Tracing a nanobody interface on an IPExxxVDY family protein

The surface that the nanobody covered on its target, an IPExxxVDY family protein from a Bacteroidales bacterium, included a strand near the N-terminus, another near the C-terminus, and neighbouring helices and loops. The binder's CDR3 loop made backbone hydrogen bonds to both strands, while CDR2 lay on a largely hydrophobic patch alongside. All structures and binding effects described here came from computation rather than experiment.

Target sequence: MAASKKQILKDEPTEFKLLAIASSLSISQMAWNINRACTFSLSHNTELEDILGFPSFTDRQTYAGRVITLIGNKVTGKVLHAKLSNIDFLMEISGNTDEQFIADTLKQLKTINGIQVITQVQPSFLKLKEPYCVE

Starting nanobody: QVQLQESGGGLVQAGGSLRLSCAASGSSISDRGMGWYRQAPGKQRELLASIFSGGIIIYADSVKDRFTISRDNAKNTVYLQINSLKPEDTAVYYCNSHDLFSGPGTEQYWGQGTQVTVSS

Co-folded model of the target and the binder:
Amino acid sequence: MAASKKQILKDEPTEFKLLAIASSLSISQMAWNINRACTFSLSHNTELEDILGFPSFTDRQTYAGRVITLIGNKVTGKVLHAKLSNIDFLMEISGNTDEQFIADTLKQLKTINGIQVITQVQPSFLKLKEPYCVE
Amino acid sequence: QVQLQESGGGLVQAGGSLRLSCAASGSSISDRGMGWYRQAPGKQRELLASIFSGGIIIYADSVKDRFTISRDNAKNTVYLQINSLKPEDTAVYYCNSHDLFSGPGTEQYWGQGTQVTVSS
Repeated sequence: MAASKKQILKDEPTEFKLLAIASSLSISQMAWNINRACTFSLSHNTELEDILGFPSFTDRQTYAGRVITLIGNKVTGKVLHAKLSNIDFLMEISGNTDEQFIADTLKQLKTINGIQVITQVQPSFLKLKEPYCVE
Repeated sequence: QVQLQESGGGLVQAGGSLRLSCAASGSSISDRGMGWYRQAPGKQRELLASIFSGGIIIYADSVKDRFTISRDNAKNTVYLQINSLKPEDTAVYYCNSHDLFSGPGTEQYWGQGTQVTVSS
């Protein structure tokens, strides 16, 4: 029998990063838990929500040159990204970021109760050329 | 530590079907993410489908209507049903196992792969 190969997942070189999150928490509960676990300052982004039509929270304050955005993937009657129809939230990290920041953030997110799945998704998988939120 | 063994590949005519199996050992897959990838000669390995605990499934657009991923936790096995096969589907198919929380710095495990060859 051929043996399995172990590998450590590496971050891909892109302008922004996306995490797909499956959870039954509401977006307000998710934002609160992320702020507590990661020491972020996510707050409701009414401008982005009005443009997209989906619940949106953004942190522009915690890190210079880096923006964290949490977006609900589903509302009644529509889904933002149909390829991710089983996914409830996207977390976008744009601006100045690196592999270590994403790895550290993932470790912190693992401490949150109520998250079933977090997986990194390449922006190209969703045909996204630019982040939803920039500095 | 998870060990993965793919099976069910082979030669098939265009329009045919195959069911690939990925038997896991060493630990349970019930609390892991499992995926199927393929790699054709000279091409990069591409994700086809992922299945997580709780029935959460992600499919690549290229295979969404033709491929079906499923898991049987009691048998510690993941399956990929591949229908309406085309010569372009010829590749080595790999099973992958990873944490439910996956991203940079997380461990993943790969099987050795099973060859699927689709003749016209």

Residues are numbered sequentially along each chain, not by an antibody scheme. Every edit was made in the binder, and each design was built on and compared with the running best, initially the starting nanobody.

The first design changed phenylalanine 101 to tyrosine and threonine 106 to aspartate, both in CDR3. Phe101 had rested against target Lys110, Ile115 and Ile118, and Thr106 had paired its backbone with target Leu9. When both edits were applied, predicted binding weakened sharply. No reliable bound arrangement emerged. A hydroxyl in a hydrophobic site or a charge beside the paired strand could have been costly, but the two effects could not be separated.

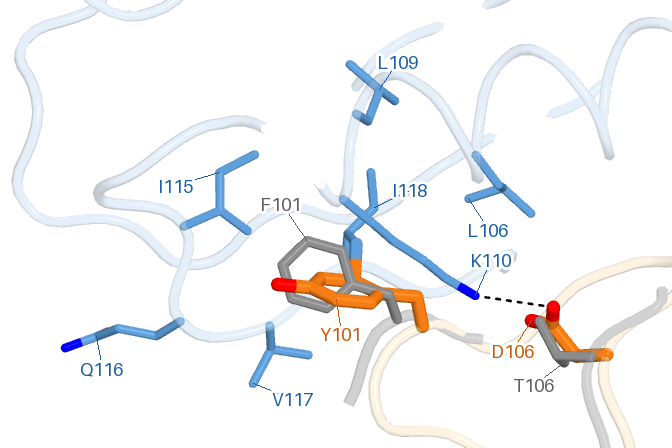
Phenylalanine 101 to tyrosine, made with threonine 106 to aspartate, near target Lys110, Ile115 and Ile118, with the old side chain gray, the new orange and target residues blue. In every panel, a dashed line is a polar contact in that particular model; the text counts only contacts that most of the models share.

The next design changed glycine 103 to arginine, at a CDR3 position that had only grazed target Leu9, Leu106 and Gln120. In the modelling, this appeared to compromise binding severely. The variant could not be placed with confidence, perhaps because a long, charged side chain found no room or the loop needed glycine's flexibility.

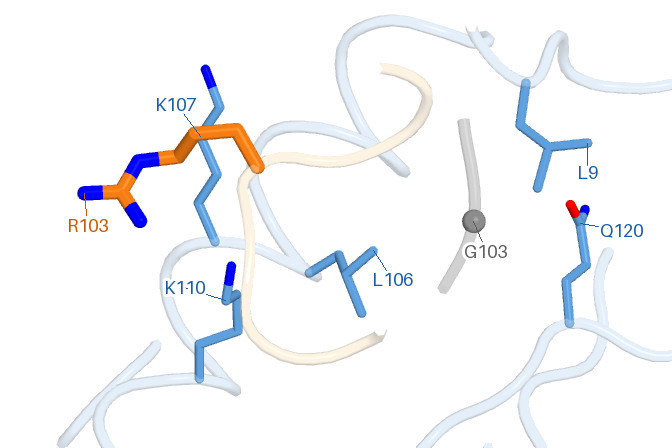
Glycine 103 to arginine, overlaid on the earlier pose near target Leu9, Leu106 and Gln120.

Serine 102 to tyrosine altered a CDR3 residue that had hydrogen-bonded to target Thr119 and, through its backbone, to Ile118 and Gln120. With this edit made, the binder was expected to bind better, and the design became the running best. Tyr102 kept the backbone bonds and traded the bond to Thr119 for nonpolar contact with both Thr119 and Leu9. The ring probably helped by bridging the two target strands.

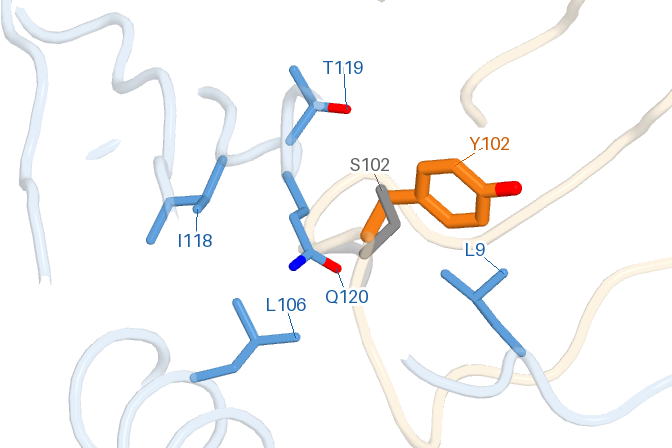
Serine 102 to tyrosine beside target Leu9, Ile118, Thr119 and Gln120.

Tyrosine 102 to threonine then replaced the ring lying against target Leu9 and Thr119. This change greatly decreased the binder's predicted affinity, so tyrosine stayed. Thr102 preserved the backbone bonds and touched Thr119 but fell short of Leu9, suggesting that the side chain's reach mattered.

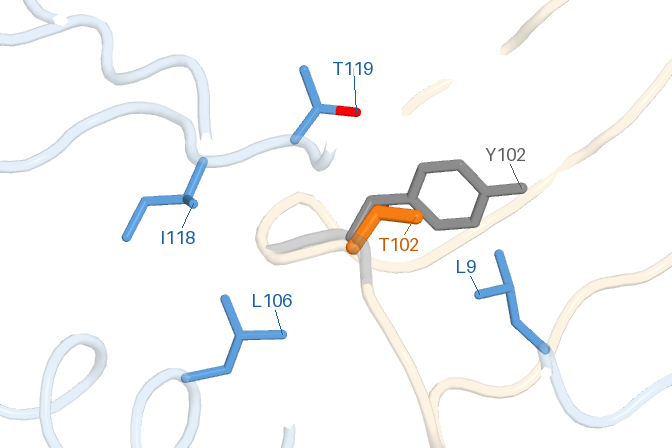
Tyrosine 102 to threonine beside target Leu9, Ile118 and Thr119.

In CDR2, tyrosine 59 to glycine removed a side chain that had merely brushed target Lys83 and Phe125. The variant was predicted to engage the target more strongly than the running best did, and took its place. Gly59 formed a backbone hydrogen bond with target Lys83, while binder Leu47 met target Phe125, although binder Asp61 lost its salt bridge to Lys83. Shedding a bulky, little-used ring may have let the backbone settle closer.

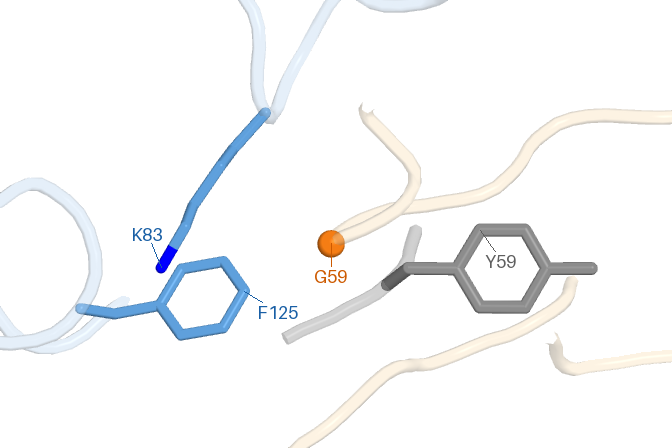
Tyrosine 59 to glycine near target Lys83 and Phe125.

Isoleucine 58 to leucine reshaped a CDR2 side chain seated among target Leu84, Ile87 and Phe125. With the edit applied, computed binding was roughly maintained, and the running best kept isoleucine. Leu58 retained those partners and added target Thr119, so the patch seemed to accept either of these similarly sized hydrophobic residues.

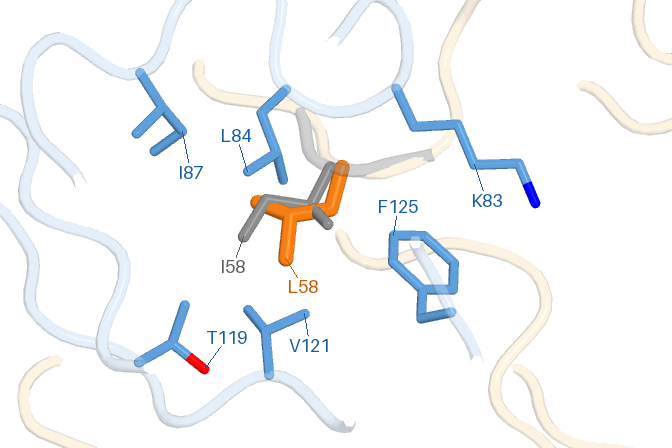
Isoleucine 58 to leucine, with the old binder overlaid on the new pose, among target Leu84, Ile87, Thr119 and Phe125.

Phenylalanine 101 to serine exchanged the ring contacting target Lys110, Ile115 and Ile118 for a small polar group. When this edit was applied, modelled binding weakened greatly. No dependable complex was obtained. Serine presumably could not cover the nonpolar surface offered by the two isoleucines and the lysine's hydrocarbon stem.

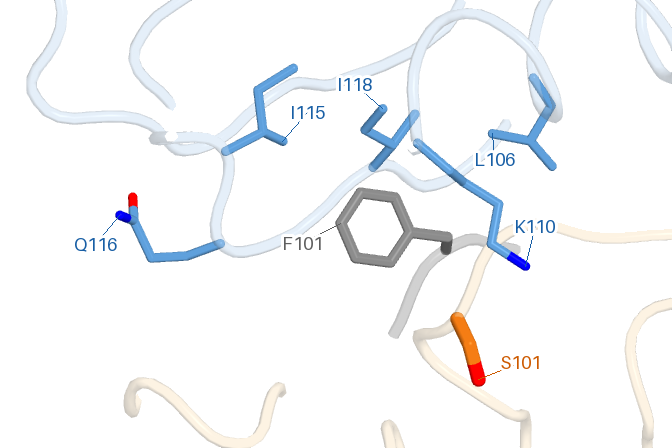
Phenylalanine 101 to serine, overlaid on the earlier pose near target Lys110, Ile115 and Ile118.

Another design combined leucine 100 to arginine with tyrosine 102 to phenylalanine. Leu100 had made only a backbone bond to target Ile118, while Tyr102, in the running best, touched target Thr119 and kept its backbone bonds. In the calculations, the pair appeared to boost binding, and both edits were carried forward. Arg100 added hydrogen bonds to the backbone of target Ile115 and Gln116, and Phe102 reached Leu9 as well as Thr119. Arginine is well suited to donating bonds to backbone carbonyls, and phenylalanine to covering a leucine, but neither edit could be credited alone.

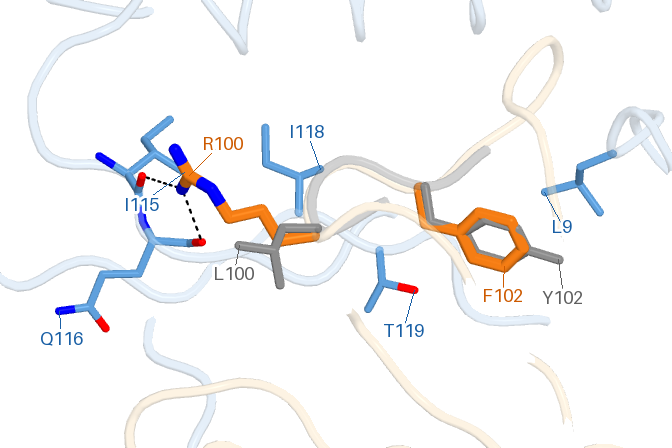
Leucine 100 to arginine and tyrosine 102 to phenylalanine, with the old binder overlaid on the new pose, near target Leu9, Ile115, Gln116 and Thr119.

Phenylalanine 101 to alanine cut the side chain facing target Lys110, Ile115 and Ile118 down to a methyl group. With this edit made, the binder was expected to bind far worse. Ala101 touched only Lys110, and the binder shifted on the target. A new salt bridge from binder Asp99 to target Lys110 apparently could not compensate for the lost hydrophobic anchor.

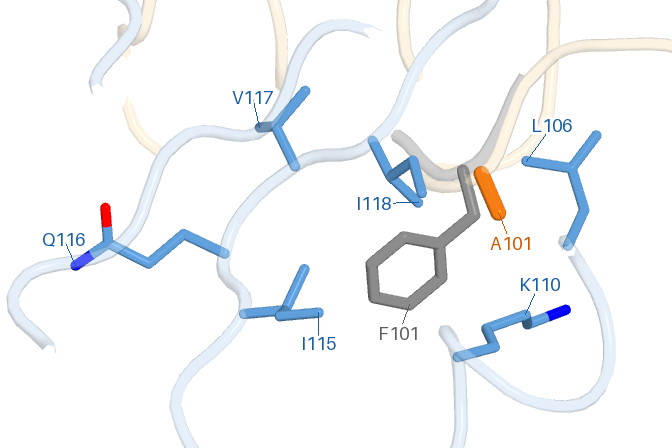
Phenylalanine 101 to alanine near target Lys110, Ile115 and Ile118.

Isoleucine 56 to leucine was paired with isoleucine 58 to leucine. In CDR2, Ile56 had lain against target Ala22, Gln116 and Val117, and Ile58 against Leu84, Ile87 and Phe125. Together the changes greatly decreased predicted affinity. Leu56 touched target Asn86 and Val117, Leu58 kept only Ile87, and the Gly59 backbone bond disappeared. Since Leu58 had been tolerated in an earlier background, suspicion fell on the altered shape at position 56 or on the combination.

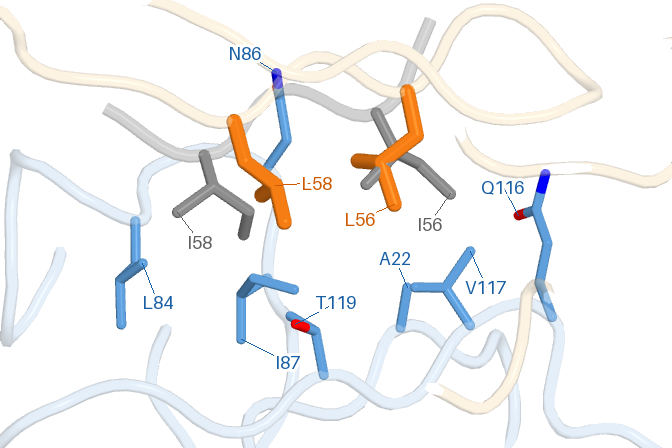
Isoleucine 56 to leucine and isoleucine 58 to leucine near target Ala22, Leu84, Asn86, Ile87 and Val117.

Phenylalanine 101 to isoleucine put a branched hydrophobic group where the ring had met target Lys110, Ile115 and Ile118. The variant was predicted to engage the target far less strongly than the running best did. Its position on the target was left uncertain. Hydrophobicity alone seemed insufficient, and the site probably needed phenylalanine's length and flat shape.

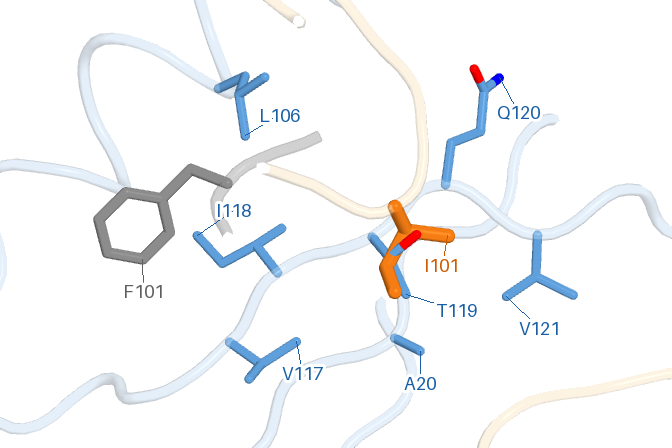
Phenylalanine 101 to isoleucine, overlaid on the earlier pose near target Leu106, Val117 and Ile118.

Phenylalanine 102 to isoleucine replaced the neighbouring ring, which spanned target Leu9 and Thr119. With this edit applied, computed binding was much reduced. Like threonine, Ile102 held the backbone bonds and touched Thr119 but missed Leu9, and binder Pro104 also lost target Asp11. A shorter, branched side chain apparently could not bridge the strands.

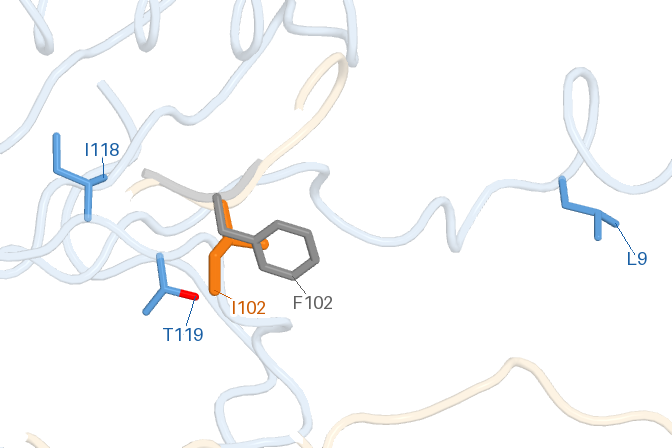
Phenylalanine 102 to isoleucine beside target Leu9, Ile118 and Thr119.

Isoleucine 58 to tryptophan enlarged the residue nestled among target Leu84, Ile87 and Phe125. When the edit was applied, predicted binding weakened sharply. The model offered no trustworthy placement. The double ring was probably too large for a site that had accommodated isoleucine and leucine.

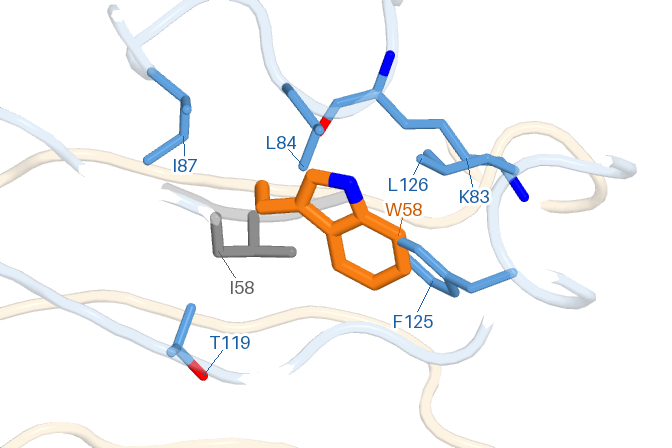
Isoleucine 58 to tryptophan, overlaid on the earlier pose among target Leu84, Ile87 and Phe125.

Glycine 59 to alanine came together with glycine 105 to aspartate. These glycines had made backbone hydrogen bonds with target Lys83 and Leu9, respectively. In the modelling, the pair appeared to compromise binding severely. Both bonds vanished and the binder shifted, leaving Ala59 just grazing target Phe125 and Asp105 against target Ala103. Either added side chain might have obstructed a close backbone approach.

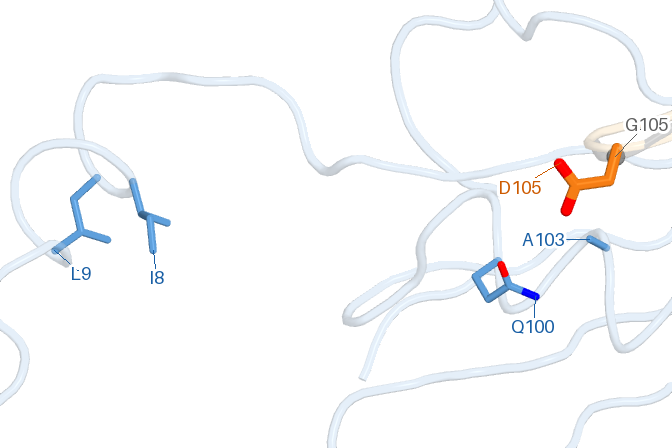
Glycine 105 to aspartate near target Ile8, Leu9 and Ala103.

Glycine 55 to proline was combined with isoleucine 56 to valine in CDR2. Gly55 had made only slight contact with target Asn86, while Ile56 touched Ala22, Gln116 and Val117. With these edits made, the binder was expected to bind far worse. Pro55 remained peripheral, Val56 lost Gln116, and binder Trp110 no longer rested on target Gln7. These modest changes did not explain so large a drop, though proline may have strained the loop.

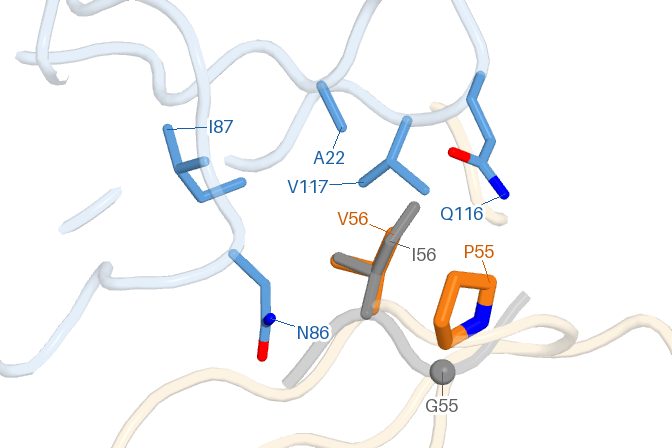
Glycine 55 to proline and isoleucine 56 to valine near target Ala22, Asn86, Gln116 and Val117.

Isoleucine 56 to serine accompanied glycine 59 to tyrosine, altering the residues that had contacted target Ala22, Gln116 and Val117 and bonded to the backbone of Lys83. The changes greatly decreased the binder's predicted affinity. Ser56 exchanged its hydrophobic contacts for a hydrogen bond to the backbone of target Asn86, and Tyr59 lost the Lys83 bond, although binder Asp61 regained its salt bridge. Tyrosine had already fared worse than glycine here, so both edits may have contributed.

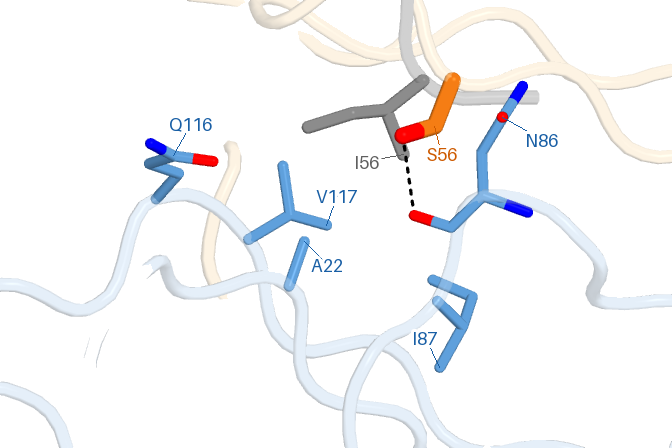
Isoleucine 56 to serine near target Ala22, Asn86, Gln116 and Val117.

Phenylalanine 102 to leucine substituted an aliphatic side chain for the ring touching target Leu9 and Thr119. The variant was predicted to engage the target much less strongly than the running best did. Leu102 kept Thr119 and the backbone bonds but missed Leu9, and binder Gly105 lost its own backbone bond to Leu9. The ring may therefore have helped to seat the adjoining loop.

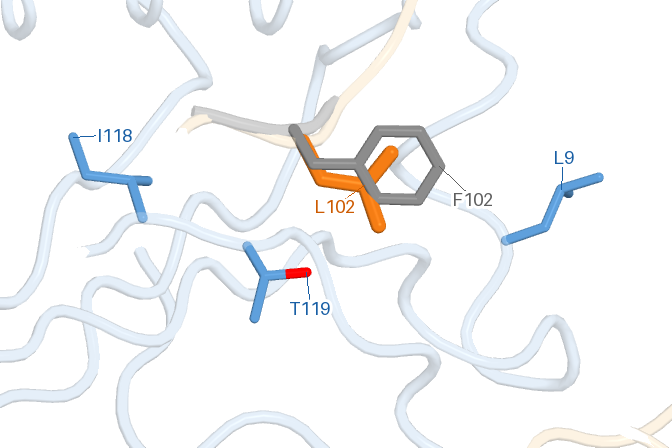
Phenylalanine 102 to leucine beside target Leu9, Ile118 and Thr119.

The best design overall carried tyrosine 59 to glycine, leucine 100 to arginine and serine 102 to phenylalanine, the last reached by way of tyrosine. It was predicted to bind far better than the starting nanobody, with a confidently modelled interface.

Final nanobody: QVQLQESGGGLVQAGGSLRLSCAASGSSISDRGMGWYRQAPGKQRELLASIFSGGIIIGADSVKDRFTISRDNAKNTVYLQINSLKPEDTAVYYCNSHDRFFGPGTEQYWGQGTQVTVSS

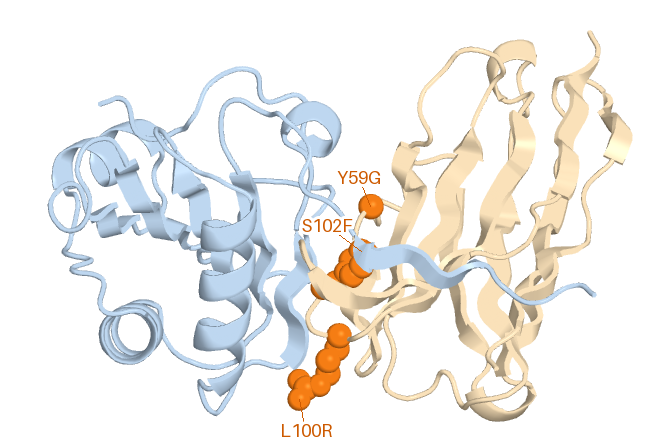
The final complex, with the target pale blue, the binder pale orange and side chains that differ from the start as orange spheres.

For this target, the predictions favored a CDR3 whose backbone paired with both strands, through binder positions 100 and 102 at target Ile118 and Gln120, and positions 105, 106, 108 and 110 along target Lys5 to Leu9. They favored phenylalanine at 101, against target Lys110, Ile115 and Ile118, and an aromatic ring at 102 able to reach Leu9 and Thr119. Arginine suited position 100, though it was tested only alongside another edit. In CDR2 they favored isoleucine or leucine at 58 and glycine at 59, next to the backbone of target Lys83. They argued against smaller or aliphatic replacements for either ring, arginine at 103 and tryptophan at 58. Keeping binder Gly55, Ile56, Gly105 and Thr106 also looked prudent, although these were changed only in pairs of edits.